# Side-chain replacements in a minibinder against a Mesorhizobium thioesterase

The target is a thioesterase from Mesorhizobium.

Target sequence: MSIASPFISEPMEIQREWCGAAEQLANAYYNVVFDRGAEGAFESLGMGTGYTQRRGLSFYTAEAHVCFIRPLHAGDQVVVKFQILDFDEKRIRSYQEIHHLDGWLAATTEVMSLHVDLDGPRVVPFPDDVKERLDAMAAAHATLPLPERAGRHIEIS

Starting binder sequence: MRELIRDAISSAKQLLAGGRVARVIQELVFPDGKRIIFDFVNPFAPEEVAKDASGPREPLEPTSPNEEVFNFTVDDDLEEAVDFADEAVRR

Predicted structure:
Amino acid sequence: MSIASPFISEPMEIQREWCGAAEQLANAYYNVVFDRGAEGAFESLGMGTGYTQRRGLSFYTAEAHVCFIRPLHAGDQVVVKFQILDFDEKRIRSYQEIHHLDGWLAATTEVMSLHVDLDGPRVVPFPDDVKERLDAMAAAHATLPLPERAGRHIEIS
Amino acid sequence: MRELIRDAISSAKQLLAGGRVARVIQELVFPDGKRIIFDFVNPFAPEEVAKDASGPREPLEPTSPNEEVFNFTVDDDLEEAVDFADEAVRR
Repeated sequence: MSIASPFISEPMEIQREWCGAAEQLANAYYNVVFDRGAEGAFESLGMGTGYTQRRGLSFYTAEAHVCFIRPLHAGDQVVVKFQILDFDEKRIRSYQEIHHLDGWLAATTEVMSLHVDLDGPRVVPFPDDVKERLDAMAAAHATLPLPERAGRHIEIS
Repeated sequence: MRELIRDAISSAKQLLAGGRVARVIQELVFPDGKRIIFDFVNPFAPEEVAKDASGPREPLEPTSPNEEVFNFTVDDDLEEAVDFADEAVRR
């Protein structure tokens, strides 16, 4: 019914398999956490599981800016917050934060995603059903304060 | 420090090598206010994708004395990039 603002994932536990020395989450596995944390948001946009298989549409990342702020360790419980910062007919600029359940910020990412038809490949507009859901989610997220770490290097021109 | 640098460089190269990411900026934030920033570009990103990215891509430059910025491409050798960044940070 209502649109979450920001979208917040279910809690996730940092897996030992994602960690290296001192059971510290390896840099590469932060992307796994971000990706899993955004799944519910993309599902609600109509771009969830099966989107690519059914429609031949996907995303390329034009730019991603990841900030590593405070290390996570195996067994840590986190949530991911997701918000749309901006979008147009074929691009989404999004922002995510990984929060430890104790309340502290571990990492952030800002991403410019290009909507792609894989049968080109080329950048294409969102389908109308997705565009309507993007309009609604972006409007809900527009009431949020601009994140401190957003907008430094990435923009839709 | 070297381990953090290696982890950041290695993970960025992995992301770019997958072919679905044209640029990744990795910023290590430290409690004393220092930031180490790695700007990685894939110069071979598909032209159609590159044209729809946010305008011309310029290498990042430091915005303050607390920032140290390294500009690499997906083709840079991992160990050479790590050595370069580690030596620069140590001085």

All structures and effects on binding described here are computed predictions, not laboratory measurements.

## The first strand and its approach loop

The first variant changes binder arginine 20 to tyrosine and glycine 55 to tyrosine. Arg20, in the loop before the first strand, hydrogen-bonds to target Ser58, rests on Tyr60 and pairs backbones with Thr61; Gly55, in a later loop, has no lasting contact. With both replacements, the binder is predicted to grip the target about the same, so the starting design remains the template, the best design so far. Tyr20 lies against target Tyr60 and Pro121, which may offset the lost hydrogen bonds, while Tyr55 finds no steady partner.

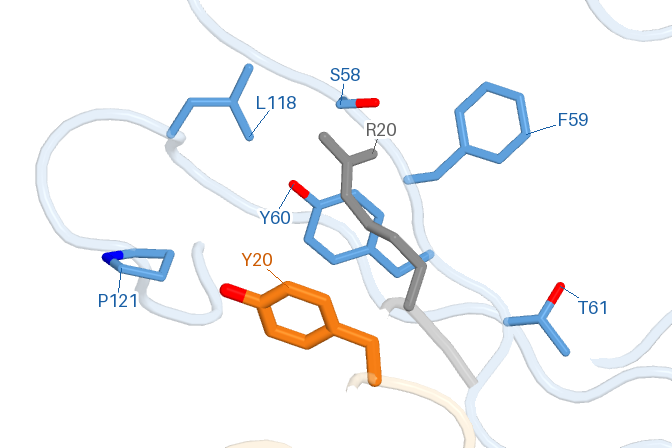
Binder arginine 20 (gray) to tyrosine (orange), with target residues in blue, including Ser58, Tyr60, Thr61 and Pro121. Dashes in these pictures mark polar contacts in a single prediction; the text follows the consensus of the predictions, so the two can differ.

Binder glutamate 27 to methionine alters a first-strand residue that pairs backbones with target Val66 and Phe68, touches Cys67, hydrogen-bonds to His65 and forms a salt bridge with Arg152. This variant should bind far less tightly than the template. It has no reliable placement on the target, possibly because methionine cannot reproduce the carboxylate's polar interactions.

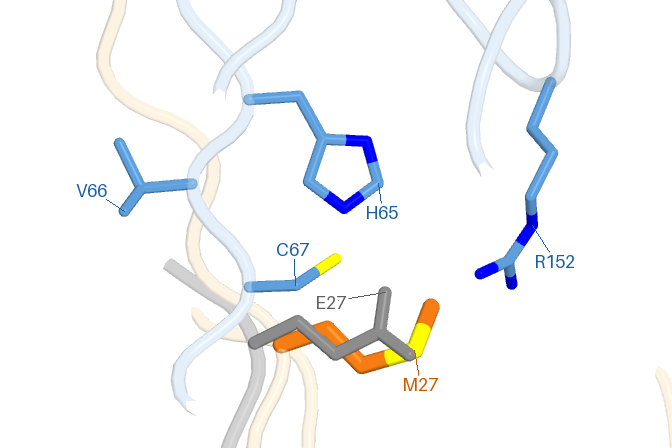
Binder glutamate 27 to methionine, overlaid on the template's pose beside target His65, Val66, Cys67 and Arg152.

The next variant combines binder leucine 4 to serine with arginine 20 to phenylalanine. Leu4, in the first helix, only grazes target Gln24, while Arg20 contacts target Ser58, Tyr60 and Thr61. For predicted binding, the pair is neutral and is not kept. Ser4 brushes target Asn27, and Phe20 meets target Tyr60 and Pro121 as tyrosine does, suggesting that position 20 needs no charge.

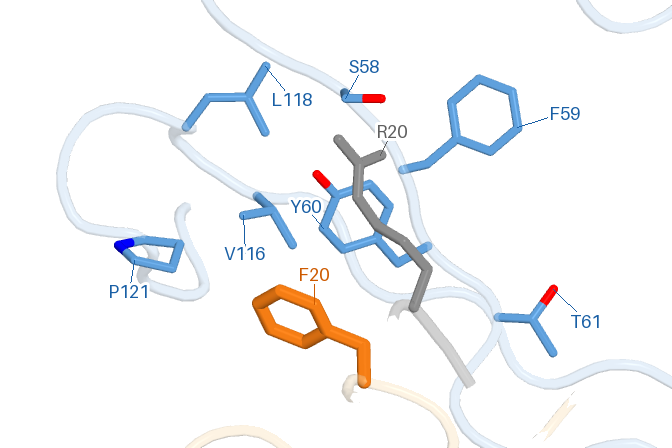
Binder arginine 20 to phenylalanine, near target Ser58, Tyr60, Thr61 and Pro121.

Binder glutamate 27 to leucine again replaces the partner of target His65 and Arg152. Against the template, modelled binding is far worse. No dependable bound arrangement emerges, and the likely reason is that leucine supplies bulk but no side-chain hydrogen bonds.

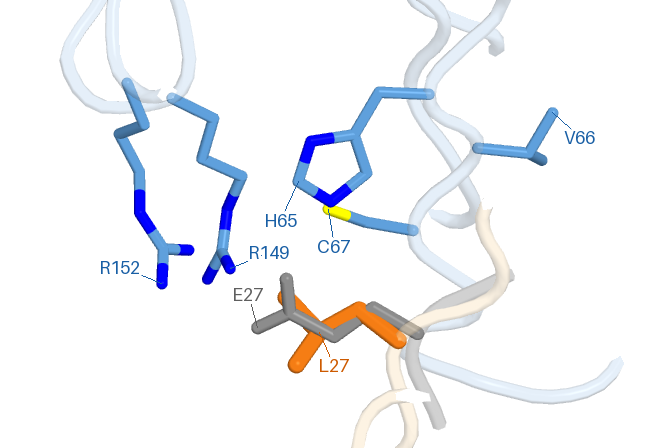
Binder glutamate 27 to leucine, overlaid on the template's pose beside target His65, Cys67, Arg149 and Arg152.

## The helices and neighboring positions

Binder aspartate 52 to asparagine affects a second-helix residue that forms a salt bridge with target Lys90, makes a backbone hydrogen bond to Arg91 and sits against Leu114 and Val123. With this replacement, the binder is predicted to grip better, and the variant becomes the template. Asn52 keeps the hydrophobic contacts, while binder Glu48 gains a hydrogen bond to the target Val123 backbone and binder Ser54 one to target Glu63. A neutral amide may be easier than a carboxylate to bury against nonpolar side chains, even at the cost of a salt bridge.

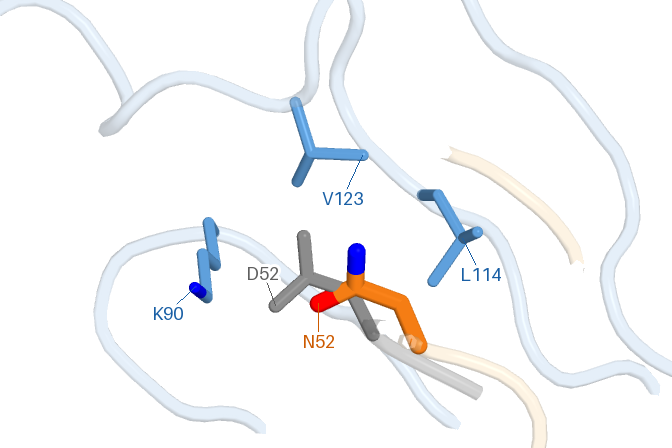
Binder aspartate 52 to asparagine, with target Lys90, Leu114 and Val123.

Binder serine 54 to histidine changes a loop residue hydrogen-bonded to target Glu63. This variant should bind about as well as the template, which stays in place. His54 instead lies against target Glu155 and Ser157 and hydrogen-bonds to the latter's backbone, apparently an even trade.

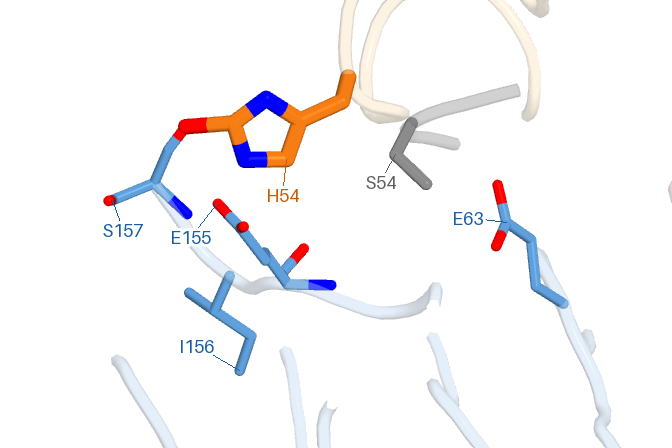
Binder serine 54 to histidine, with target Glu63, Glu155 and Ser157.

Binder arginine 23 to leucine comes together with glutamate 48 to isoleucine. Arg23, in the first strand, pairs backbones with target Ala62 and Ala64 and forms a salt bridge with Glu63; Glu48, in the second helix, touches target Arg122 and Val123 and hydrogen-bonds to the latter's backbone. For predicted binding, the combination is strongly detrimental. The binder cannot be placed with confidence, and the loss of either polar side chain, or both, could be responsible.

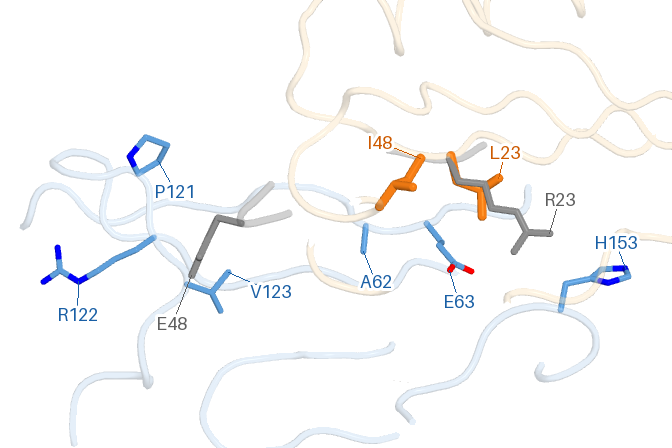
Binder arginine 23 to leucine and glutamate 48 to isoleucine, overlaid on the template's pose near target Glu63, Arg122 and Val123.

Another pairing is binder leucine 15 to phenylalanine with alanine 53 to serine. Leu15, in the first helix, rests on target Asn31, and loop residue Ala53 skims target Ala62, Glu63 and Met112. Relative to the template, computed binding is better, and both replacements carry forward. Phe15 reaches target Thr61 and Ala64, Ser53 settles against target Glu63, and binder Arg23 gains a hydrogen bond to the target His153 backbone, although backbone bonds to target Thr61 disappear. The larger ring may fill space that leucine leaves open, but neither replacement is tested alone.

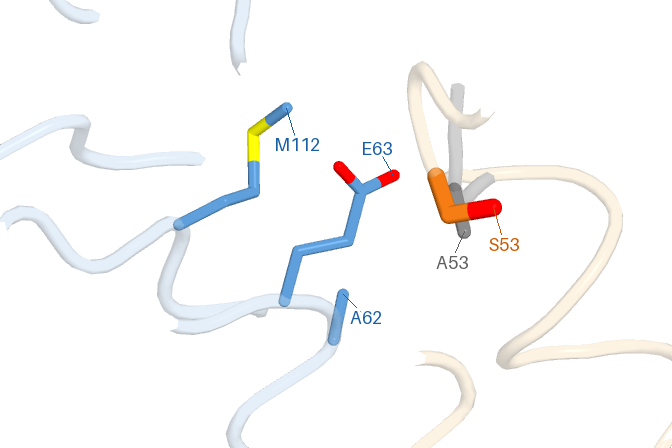
Binder alanine 53 to serine, with target Ala62, Glu63 and Met112.

Binder glutamine 14 to phenylalanine is combined with valine 21 to glutamate. Gln14, in the first helix, has only marginal contact with target Ala28, and loop residue Val21 leans on target Thr61. With these replacements, the binder is expected to grip far worse. No trustworthy complex is obtained, so contacts cannot show whether the added bulk, the added charge or their combination is at fault.

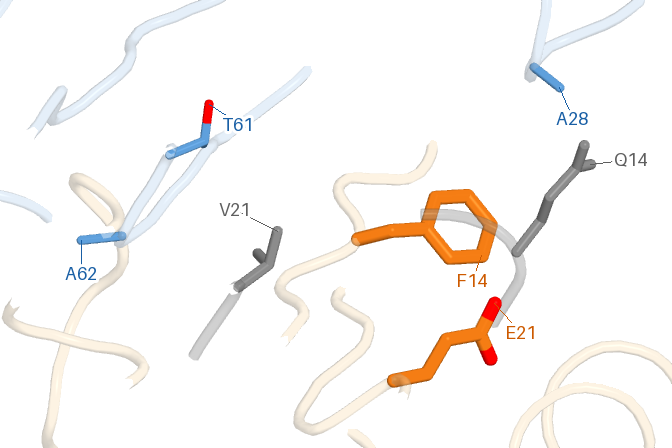
Binder glutamine 14 to phenylalanine and valine 21 to glutamate, overlaid on the template's pose near target Ala28, Thr61 and Ala62.

Binder asparagine 52 to histidine returns to the second helix, where Asn52 now hydrogen-bonds to target Lys90, makes a backbone bond to Arg91 and touches Leu114 and Val123. The variant should bind about as tightly as the template, so asparagine stays. His52 hydrogen-bonds to target Arg91 and lies against it and Leu114, consistent with a site that accepts polar, largely uncharged side chains.

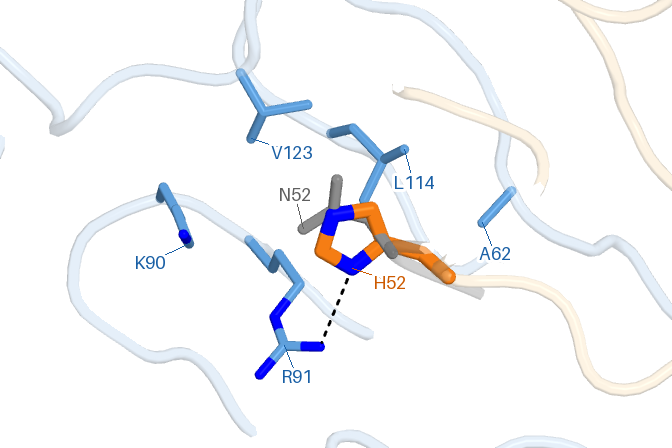
Binder asparagine 52 to histidine, with target Lys90, Arg91, Leu114 and Val123.

Binder glutamate 48 to alanine accompanies serine 54 to asparagine. Glu48 engages target Arg122 and Val123, while Ser54 hydrogen-bonds to target Glu63 and the Glu155 backbone. For modelled binding, this pair is detrimental. Ala48 hardly reaches the target, and Asn54 keeps the bond to target Glu155 but exchanges Glu63 for Ser157. Since histidine at 54 gives up the same partner without penalty, the shortened residue 48 is the likelier cause, though it is not isolated.

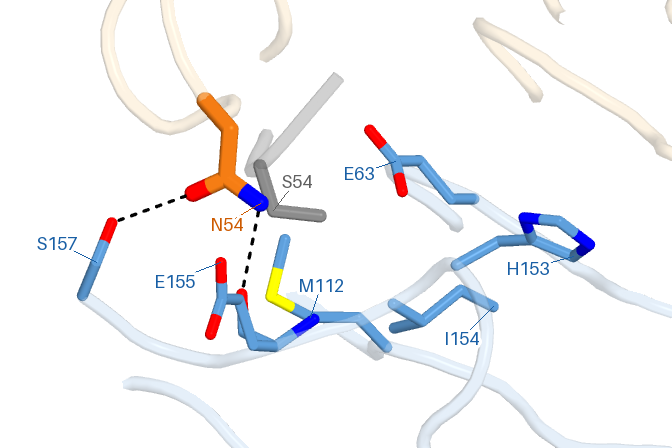
Binder serine 54 to asparagine, with target Glu63, Glu155 and Ser157.

## The strands and the adjoining loop

Binder alanine 22 to histidine enlarges a loop residue that pairs backbones with target Ala62. Compared with the template, predicted binding is better, and His22 is adopted. The backbone bond persists, and binder Phe15 gains contact with target Asn31. The histidine side chain has no new partner, so its own contacts do not explain the gain.

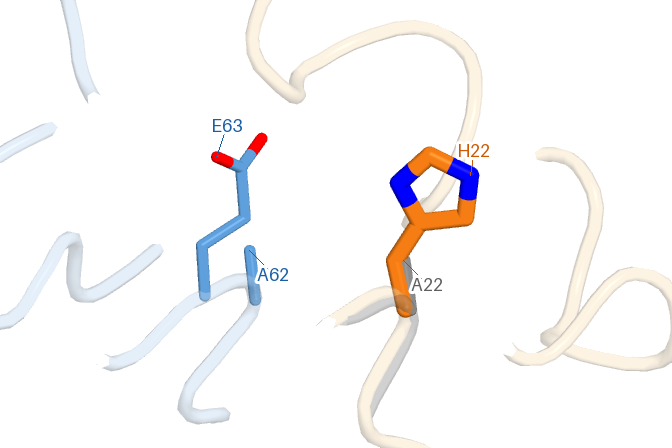
Binder alanine 22 to histidine, with target Ala62 and Glu63.

Binder isoleucine 25 to asparagine changes a first-strand residue that pairs backbones with target Ala64 and Val66 and rests against His65 and His153. With asparagine, the binder is predicted to grip about the same, and Ile25 remains. Asn25 preserves the pairing and hydrogen-bonds to both target histidines, which plausibly compensates for its smaller nonpolar surface.

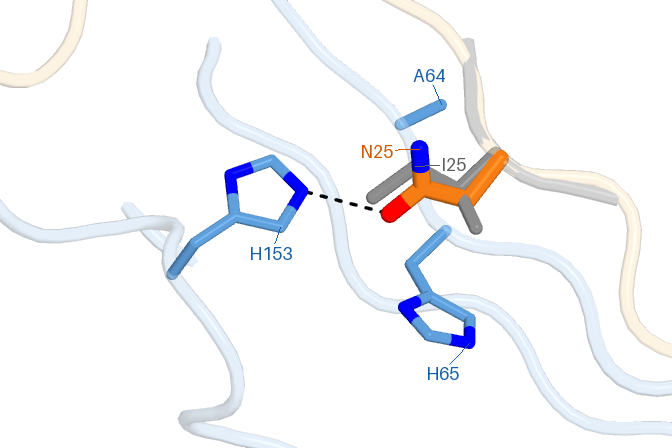
Binder isoleucine 25 to asparagine, with target Ala64, His65 and His153.

Binder glutamate 27 to isoleucine is made in a template where Glu27 retains its backbone pairing and its contacts with target His65 and Cys67, but shows no salt bridge to Arg152. The variant should bind far less tightly than the template. Ile27 still pairs with target Val66 and Phe68 and touches Cys67 and Ala150, but the His65 hydrogen bond is gone and contacts around the approach loop shift. None of the three nonpolar replacements at 27 can make that bond, which suggests a common cause.

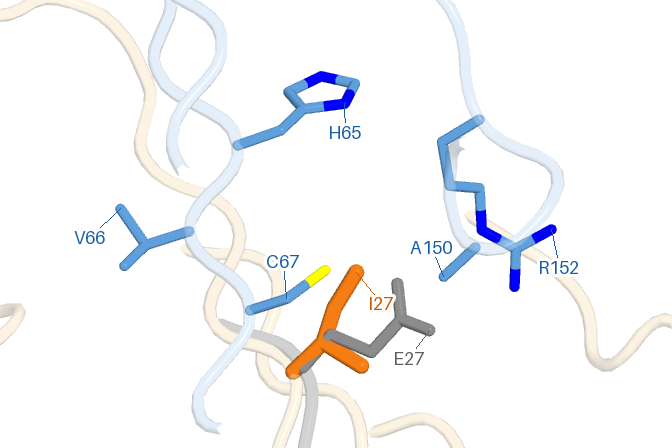
Binder glutamate 27 to isoleucine, with target His65, Cys67, Ala150 and Arg152.

Binder valine 21 to glutamate, now on its own, replaces the side chain resting on target Thr61. For predicted binding, the replacement is neutral and is not retained. Glu21 only grazes target Thr61 and Ala62, so valine's contact appears dispensable. This points to binder Phe14, or the combination, as the source of the earlier loss, although the template has since changed at neighboring position 22.

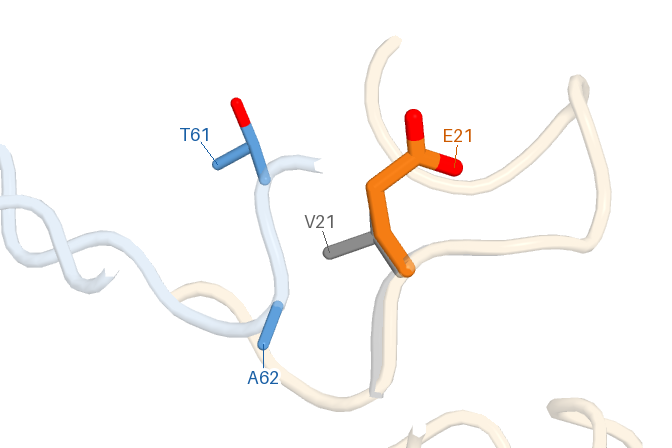
Binder valine 21 to glutamate, with target Thr61 and Ala62.

Binder arginine 35 to serine removes a second-strand positive charge that lies near target Arg152. Set against the template, computed binding is about equivalent, and Arg35 stays. Ser35 makes no persistent contact, while binder Val29 picks up target Arg149. Any repulsion between the like charges seems to cost little.

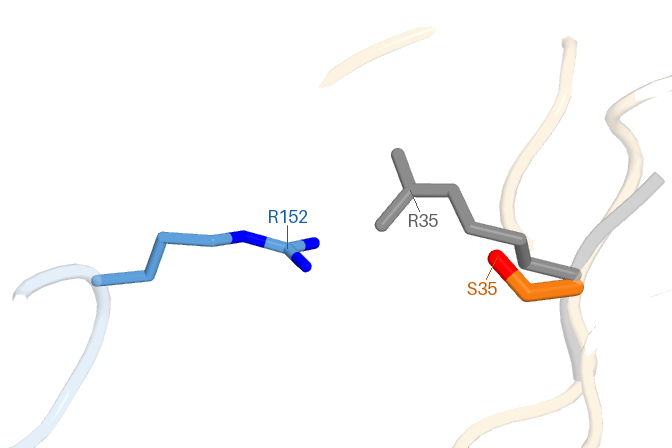
Binder arginine 35 to serine, with target Arg152.

Binder arginine 20 to serine shortens a loop residue that now touches only target Tyr60. With serine, the binder is expected to grip about the same, leaving the template unchanged. Ser20 still meets target Tyr60, as binder Val49 now does. Together with the aromatic replacements, this suggests that neither size nor charge matters much at position 20.

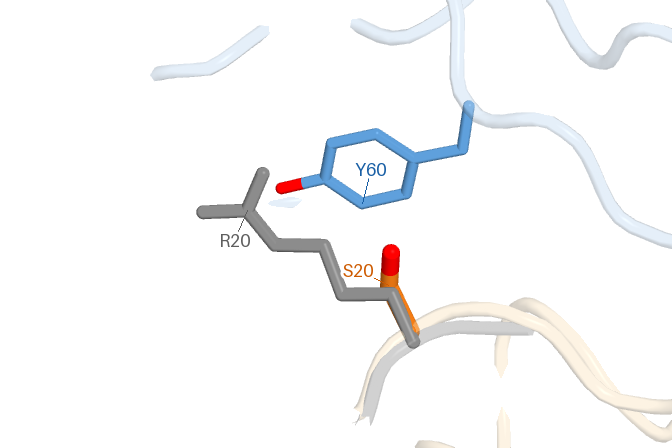
Binder arginine 20 to serine, with target Tyr60.

## The interface as a whole

The best design carries aspartate 52 to asparagine, leucine 15 to phenylalanine, alanine 53 to serine and alanine 22 to histidine. It is predicted to bind far better than the starting design, and its interface is modelled with confidence.

Final binder sequence: MRELIRDAISSAKQFLAGGRVHRVIQELVFPDGKRIIFDFVNPFAPEEVAKNSSGPREPLEPTSPNEEVFNFTVDDDLEEAVDFADEAVRR

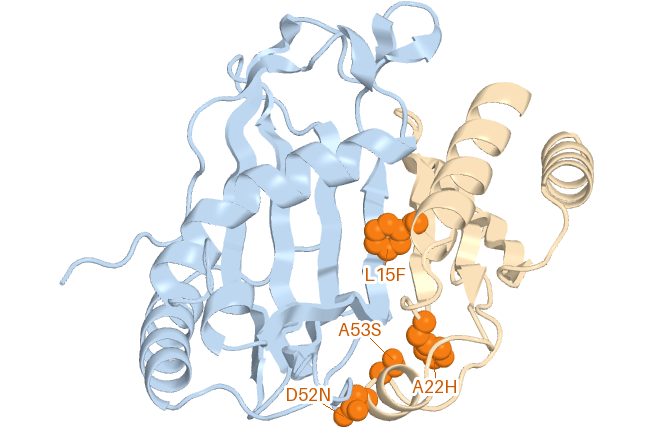
The final complex, with the target pale blue, the binder pale orange and the side chains that differ from the start as orange spheres.

The predictions favor a binder whose residues 22 to 29 pair backbones with the target strand from Ala62 to Phe68. That pairing alone appears insufficient: position 27 does best as glutamate, hydrogen-bonded to target His65. Along the same strand, binder Arg23 bonds to the target His153 backbone, and position 25 accepts isoleucine or asparagine against target His65 and His153.

Around the strand, the predictions favor asparagine or histidine over aspartate at binder position 52, next to target Leu114. They also favor histidine at 22, for unclear reasons, and Phe15 together with Ser53. At 48, a side chain able to hydrogen-bond to the target Val123 backbone, as glutamate does, probably helps. Binder positions 20, 21, 35 and 54 leave room for variation.

The clearest thing to avoid is a nonpolar residue at binder position 27. The predictions also disfavor the binder pairs Leu23 with Ile48, Phe14 with Glu21 and, less severely, Ala48 with Asn54.